The starting design was a nanobody modelled against a histidine phosphatase family protein from the Terrabacteria group, lying with its CDRs and part of its framework across a largely helical surface.

Target sequence: MKTIVLMRHAKSDWGAQYESDFQRPLNTRGLRDAPVMAAFLARHKLLPAMVVTSPAQRARVTADYVVREDMFSGELIEDDRIYLASATMLLDVVHDLPEAIDSVMLVGHNPGMEDLISTLSGGVVRMPTAAIASLRLHTDAWADVQPGSAHLQWLVKPKILR

Starting nanobody: QVQLVESGGGLVQAGGSLRLSCAASGSNVRFGAMGWYRQAPGKERELVAAIDTYYSQRYYADSVKGRFTISRDNAKNTVYLQMNSLKPEDTAVYYCAAASLYTDDEYWGQGTQVTVSS

Numbering is sequential along each chain, not by an antibody scheme. The binder's A33, Y37 and CDR3 gathered around the target's T28, R29 and R32, while CDR2 covered the target's P35 and Y65. The binder's D104 formed salt bridges with the target's K159 and R162, and its E106 with R29. All structures and binding effects here are model predictions, not experimental findings. Each trial was built on the best design so far, called the baseline.

The first trial, L101D in CDR3, gave a far weaker predicted binder. The leucine had only grazed the target's R32 and R162, and the variant had no reliable pose. Although an acid might seem suited to nearby arginines, the leucine may have supported the loop's shape. The contacts did not settle the cause.

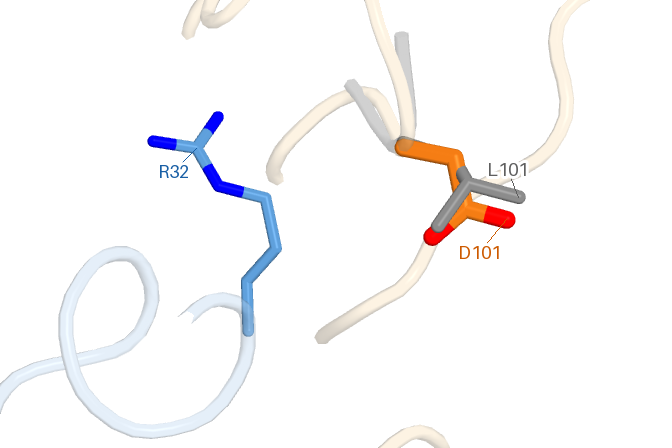
L101D overlaid on the baseline pose near the target's R32, with the old side chain gray, the new one orange and target residues blue. Only one of the repeated predictions is pictured each time, with dashes for its possible hydrogen bonds; the discussion ignores those that don't recur across predictions.

For Q57Y in CDR2, the prediction was, in a word, better. Glutamine had rested against the target's Y65, whereas tyrosine reached both Y65 and R68. Its broad ring probably covered this surface more effectively, outweighing losses elsewhere that included a backbone hydrogen bond from the binder's L47 to the target's D13. Q57Y entered the baseline.

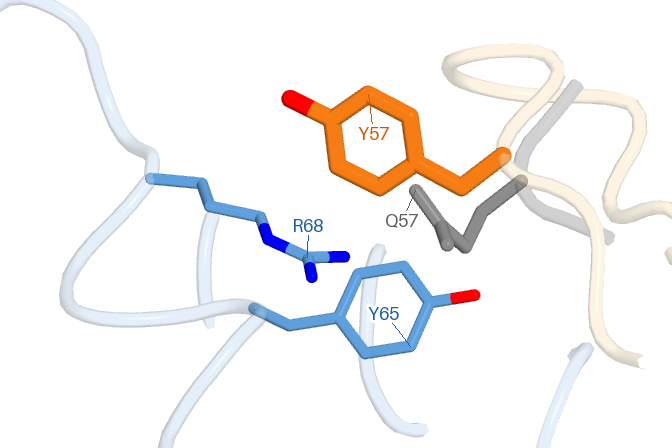
Q57Y beside the target's Y65 and R68.

With S100A in CDR3, the modelled complex seemed about as tightly bound as before. Both residues hydrogen-bonded to the target's R32 through the backbone, so the serine hydroxyl appeared dispensable. The baseline kept serine.

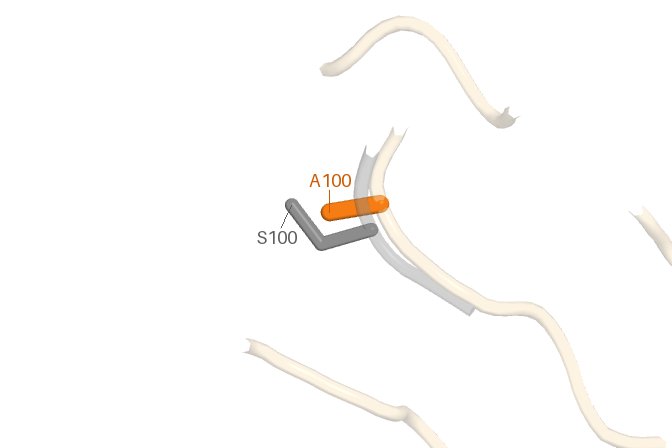
S100A, with no target residue near enough to be drawn.

The D52A variant, altered in CDR2, was predicted to associate less readily than the baseline. Aspartate had touched the target's P35 and Y65 and hydrogen-bonded to the latter, but alanine retained only P35. The pose shifted, and the binder's Y37 lost a hydrogen bond to the target's T28 while gaining one to the backbone of L26. The aspartate, which was retained, probably helped to position the nanobody.

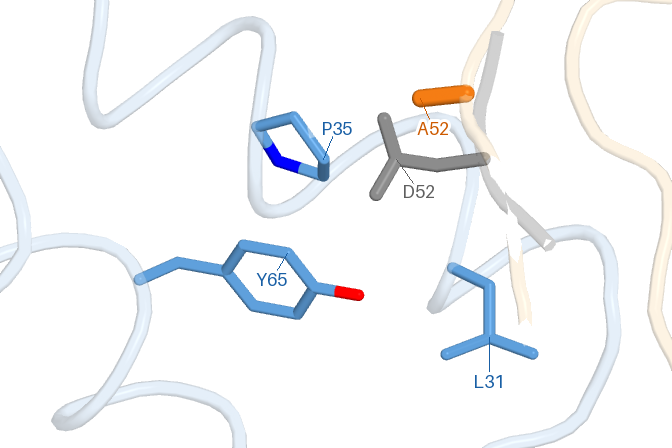
D52A among the target's L31, P35 and Y65.

Y54R, also in CDR2, produced a stronger predicted binder. Tyrosine had lain against the target's P35 and A39, while arginine touched only P35 and formed no salt bridge. The binder's Y57, however, exchanged the target's R68 for L31 and V61, and its Y37 regained packing against T28. The benefit may therefore have come indirectly, from better seating of other residues. Y54R was carried forward.

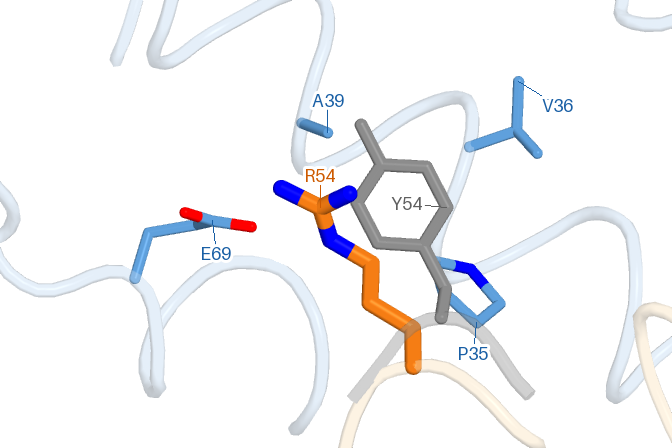
Y54R near the target's P35, V36, A39 and E69.

The computed verdict on Y59R in CDR2 was much worse. Tyrosine had rested on the target's P25, and the arginine variant could not be placed with confidence. A long, charged side chain was plausibly hard to accommodate against this nonpolar spot, and the replacement was discarded.

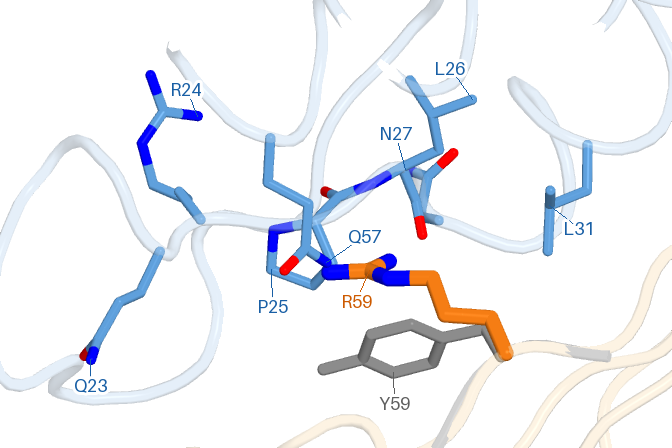
Y59R overlaid on the baseline pose, by the target's P25, L26, L31 and Q57.

With D52Y, the complex was expected to be far more loosely bound. In this baseline, the aspartate sat against the target's L31 and Y65, still hydrogen-bonded to Y65. No dependable pose emerged with tyrosine, whose ring was probably too bulky for the space. Aspartate stayed.

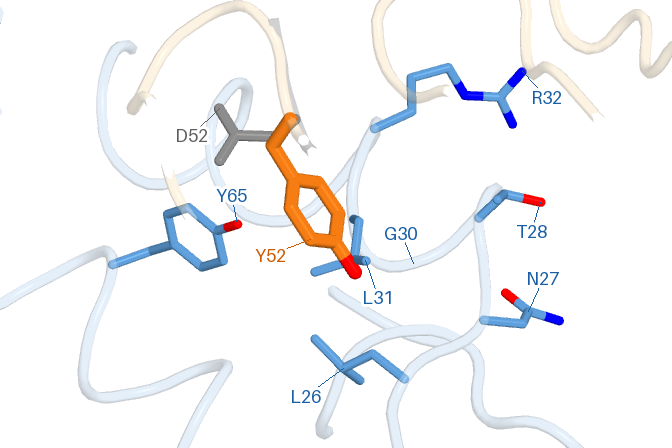
D52Y overlaid on the baseline pose, by the target's T28, L31, R32 and Y65.

The D104N variant, altered in CDR3, was predicted to associate about as readily as the baseline. The salt bridges to the target's K159 and R162 gave way to packing against K159 and a hydrogen bond to R162, while a backbone hydrogen bond to R29 persisted. A neutral polar group of similar shape apparently sufficed, but the replacement was not adopted.

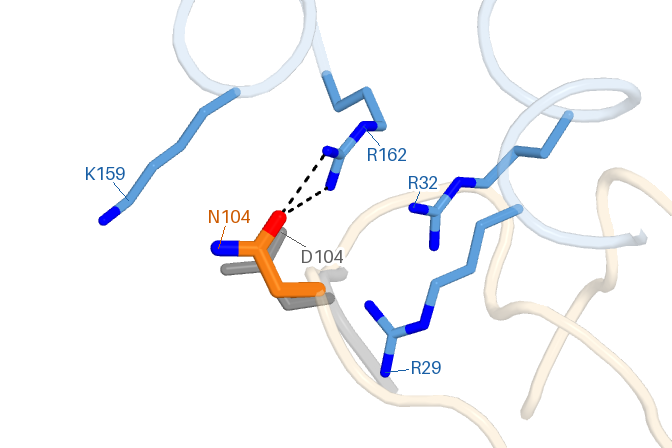
D104N among the target's R29, R32, K159 and R162.

Combining R54Y with S100G gave a weaker predicted binder. The restored tyrosine again touched the target's A39 as well as P35, and the binder's Y57 left the target's L31 and regained R68. Glycine preserved the backbone hydrogen bond to the target's R32. Undoing Y54R could account for the decline, although a cost from glycine's flexibility could not be excluded. Neither replacement was kept.

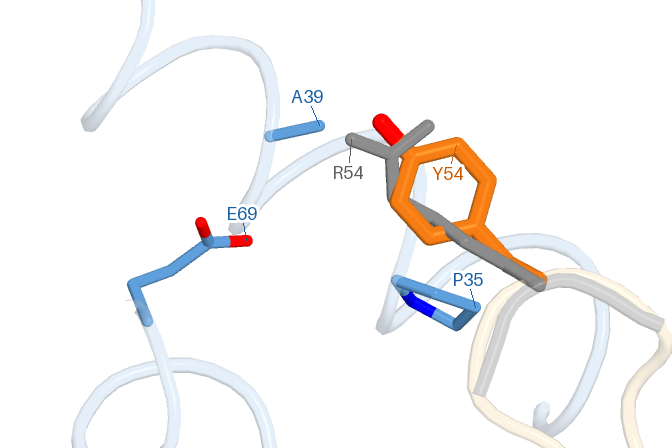
R54Y near the target's P35, A39 and E69.

S56G in CDR2 was best summed up as neutral in the predictions. Neither serine nor glycine contacted the target consistently. New contacts elsewhere, including those of the binder's K43 and L47 with the target's Q17 and Y18, brought no evident benefit, and the baseline stood.

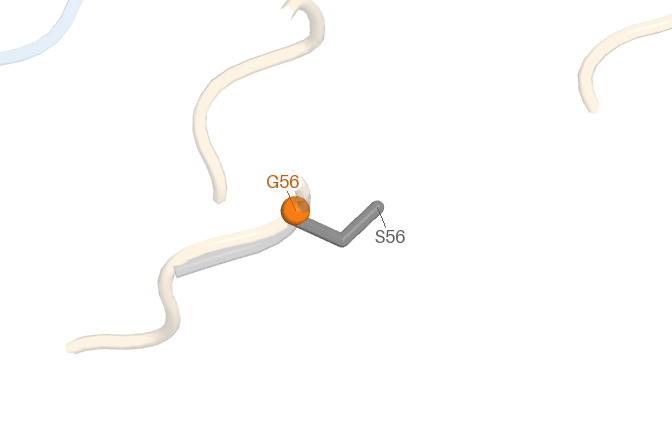
S56G, with no target residue within drawing range.

With R54Y and S100L together, the modelled complex seemed more loosely bound. Tyrosine spread over the target's P35, V36 and A39, and leucine maintained the backbone hydrogen bond to R32. The similar outcome with either glycine or leucine at position 100 pointed toward the shared loss of R54, without proving it. Both replacements were dropped.

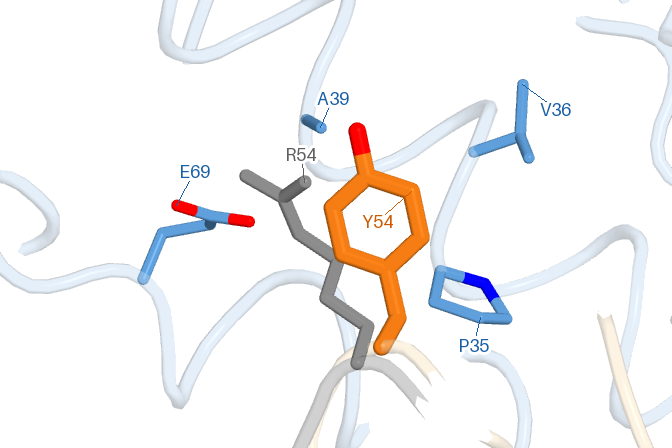
R54Y beside the target's P35, V36, A39 and E69.

The Y59L variant was expected to associate roughly as readily as the baseline. Leucine touched the target's L26 and L31 in place of P25, while the binder's Y57 gave up L31 and picked up R68. Set beside Y59R, this suggested that hydrophobic character mattered more here than the ring itself. The baseline kept tyrosine.

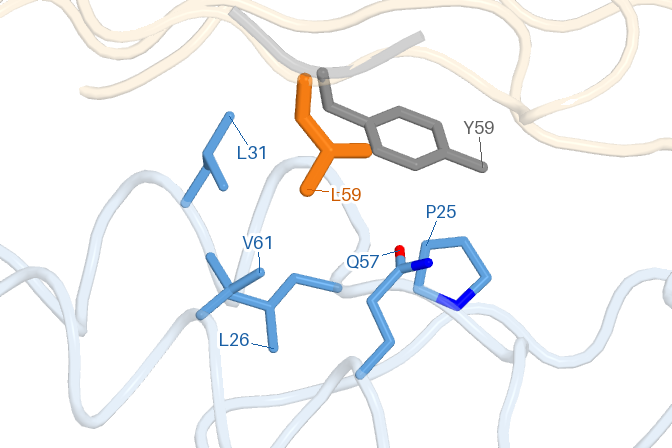
Y59L among the target's P25, L26, L31, Q57 and V61.

A97R, at the base of CDR3, made a much weaker predicted binder. Alanine had only brushed the target's T28, and the variant adopted no convincing pose. Arginine may have crowded this part of the interface or brought positive charge too near the target's R29. It was rejected.

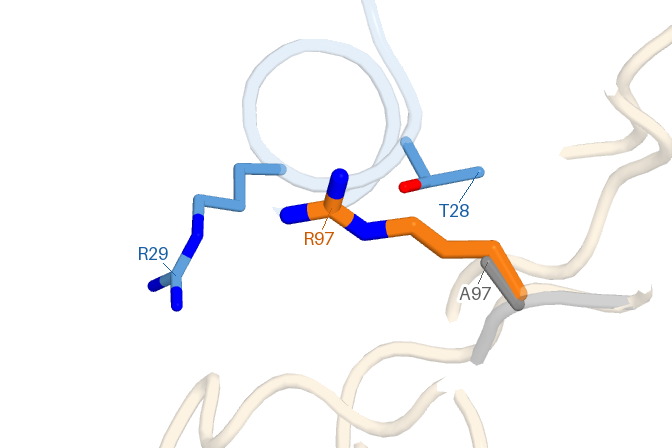
A97R overlaid on the baseline pose, by the target's T28 and R29.

For V29I in CDR1 together with S100A, the computed outcome was better. Neither valine nor isoleucine made lasting contact with the target, alanine kept the backbone hydrogen bond to the target's R32, and the binder's Y55 regained the target's R68. S100A had been neutral on an earlier baseline, so isoleucine may have helped by shaping CDR1, but it was never tested alone and the contacts explained little. Both replacements entered the baseline.

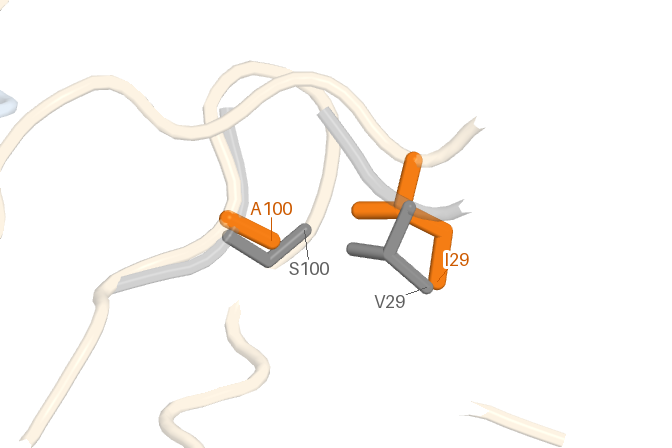
V29I and S100A, with no target residue close enough to appear.

With D52E and the CDR3 replacement Y102F, the complex was predicted to be more loosely bound. Glutamate preserved the hydrogen bond to the target's Y65 and the packing against L31 and Y65, but lost P35. Phenylalanine, like tyrosine, only skimmed the target's R162. The longer acid may have fitted less well, though the two effects could not be separated, and neither replacement was kept.

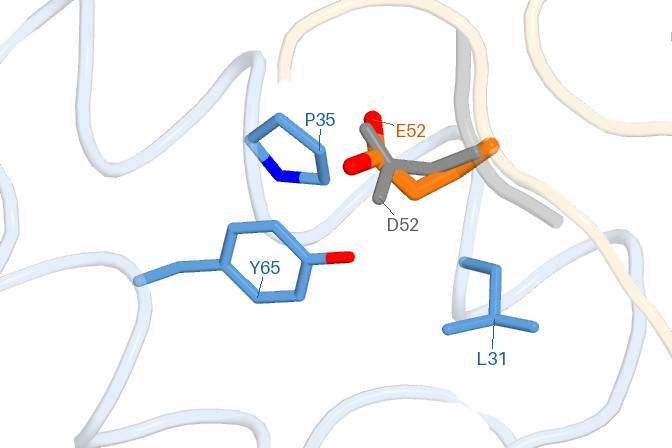
D52E among the target's L31, P35 and Y65.

The best design overall thus carried V29I, Y54R, Q57Y and S100A. It was predicted to bind far better than the starting nanobody, with a confidently modelled interface.

Final nanobody: QVQLVESGGGLVQAGGSLRLSCAASGSNIRFGAMGWYRQAPGKERELVAAIDTRYSYRYYADSVKGRFTISRDNAKNTVYLQMNSLKPEDTAVYYCAAAALYTDDEYWGQGTQVTVSS

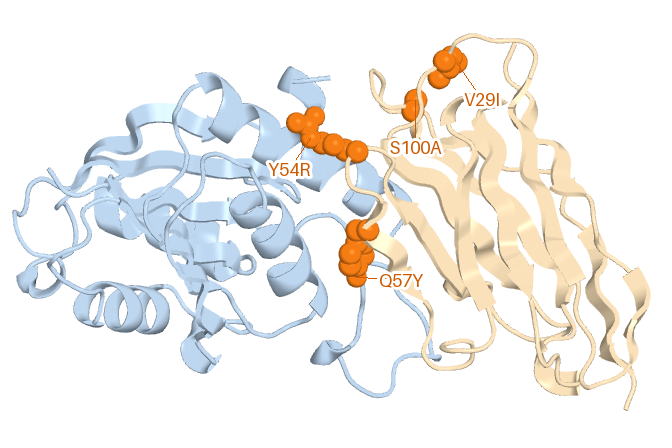
The final complex, with the target pale blue, the binder pale orange and side chains differing from the start shown as orange spheres.

Against this target, the predictions favored a CDR2 closely fitted to the target's L31, P35, V61 and Y65. In the binder, this meant a short, hydrogen-bonding aspartate at 52, arginine rather than tyrosine at 54, tyrosine at 57, and a hydrophobic residue such as tyrosine or leucine at 59. The binder's A33, Y37, Y55 and E106, never varied, completed the core through the target's T28, R29, R32 and E69. CDR3 held the target's R32 largely through its backbone, with serine or alanine serving at 100, and either aspartate or asparagine at 104 facing K159 and R162. Isoleucine at binder position 29 was favored in combination with A100. The predictions argued against alanine or a large ring at 52, arginine at 59 or 97, and aspartate at 101, even though the original residues at 97 and 101 scarcely met the target.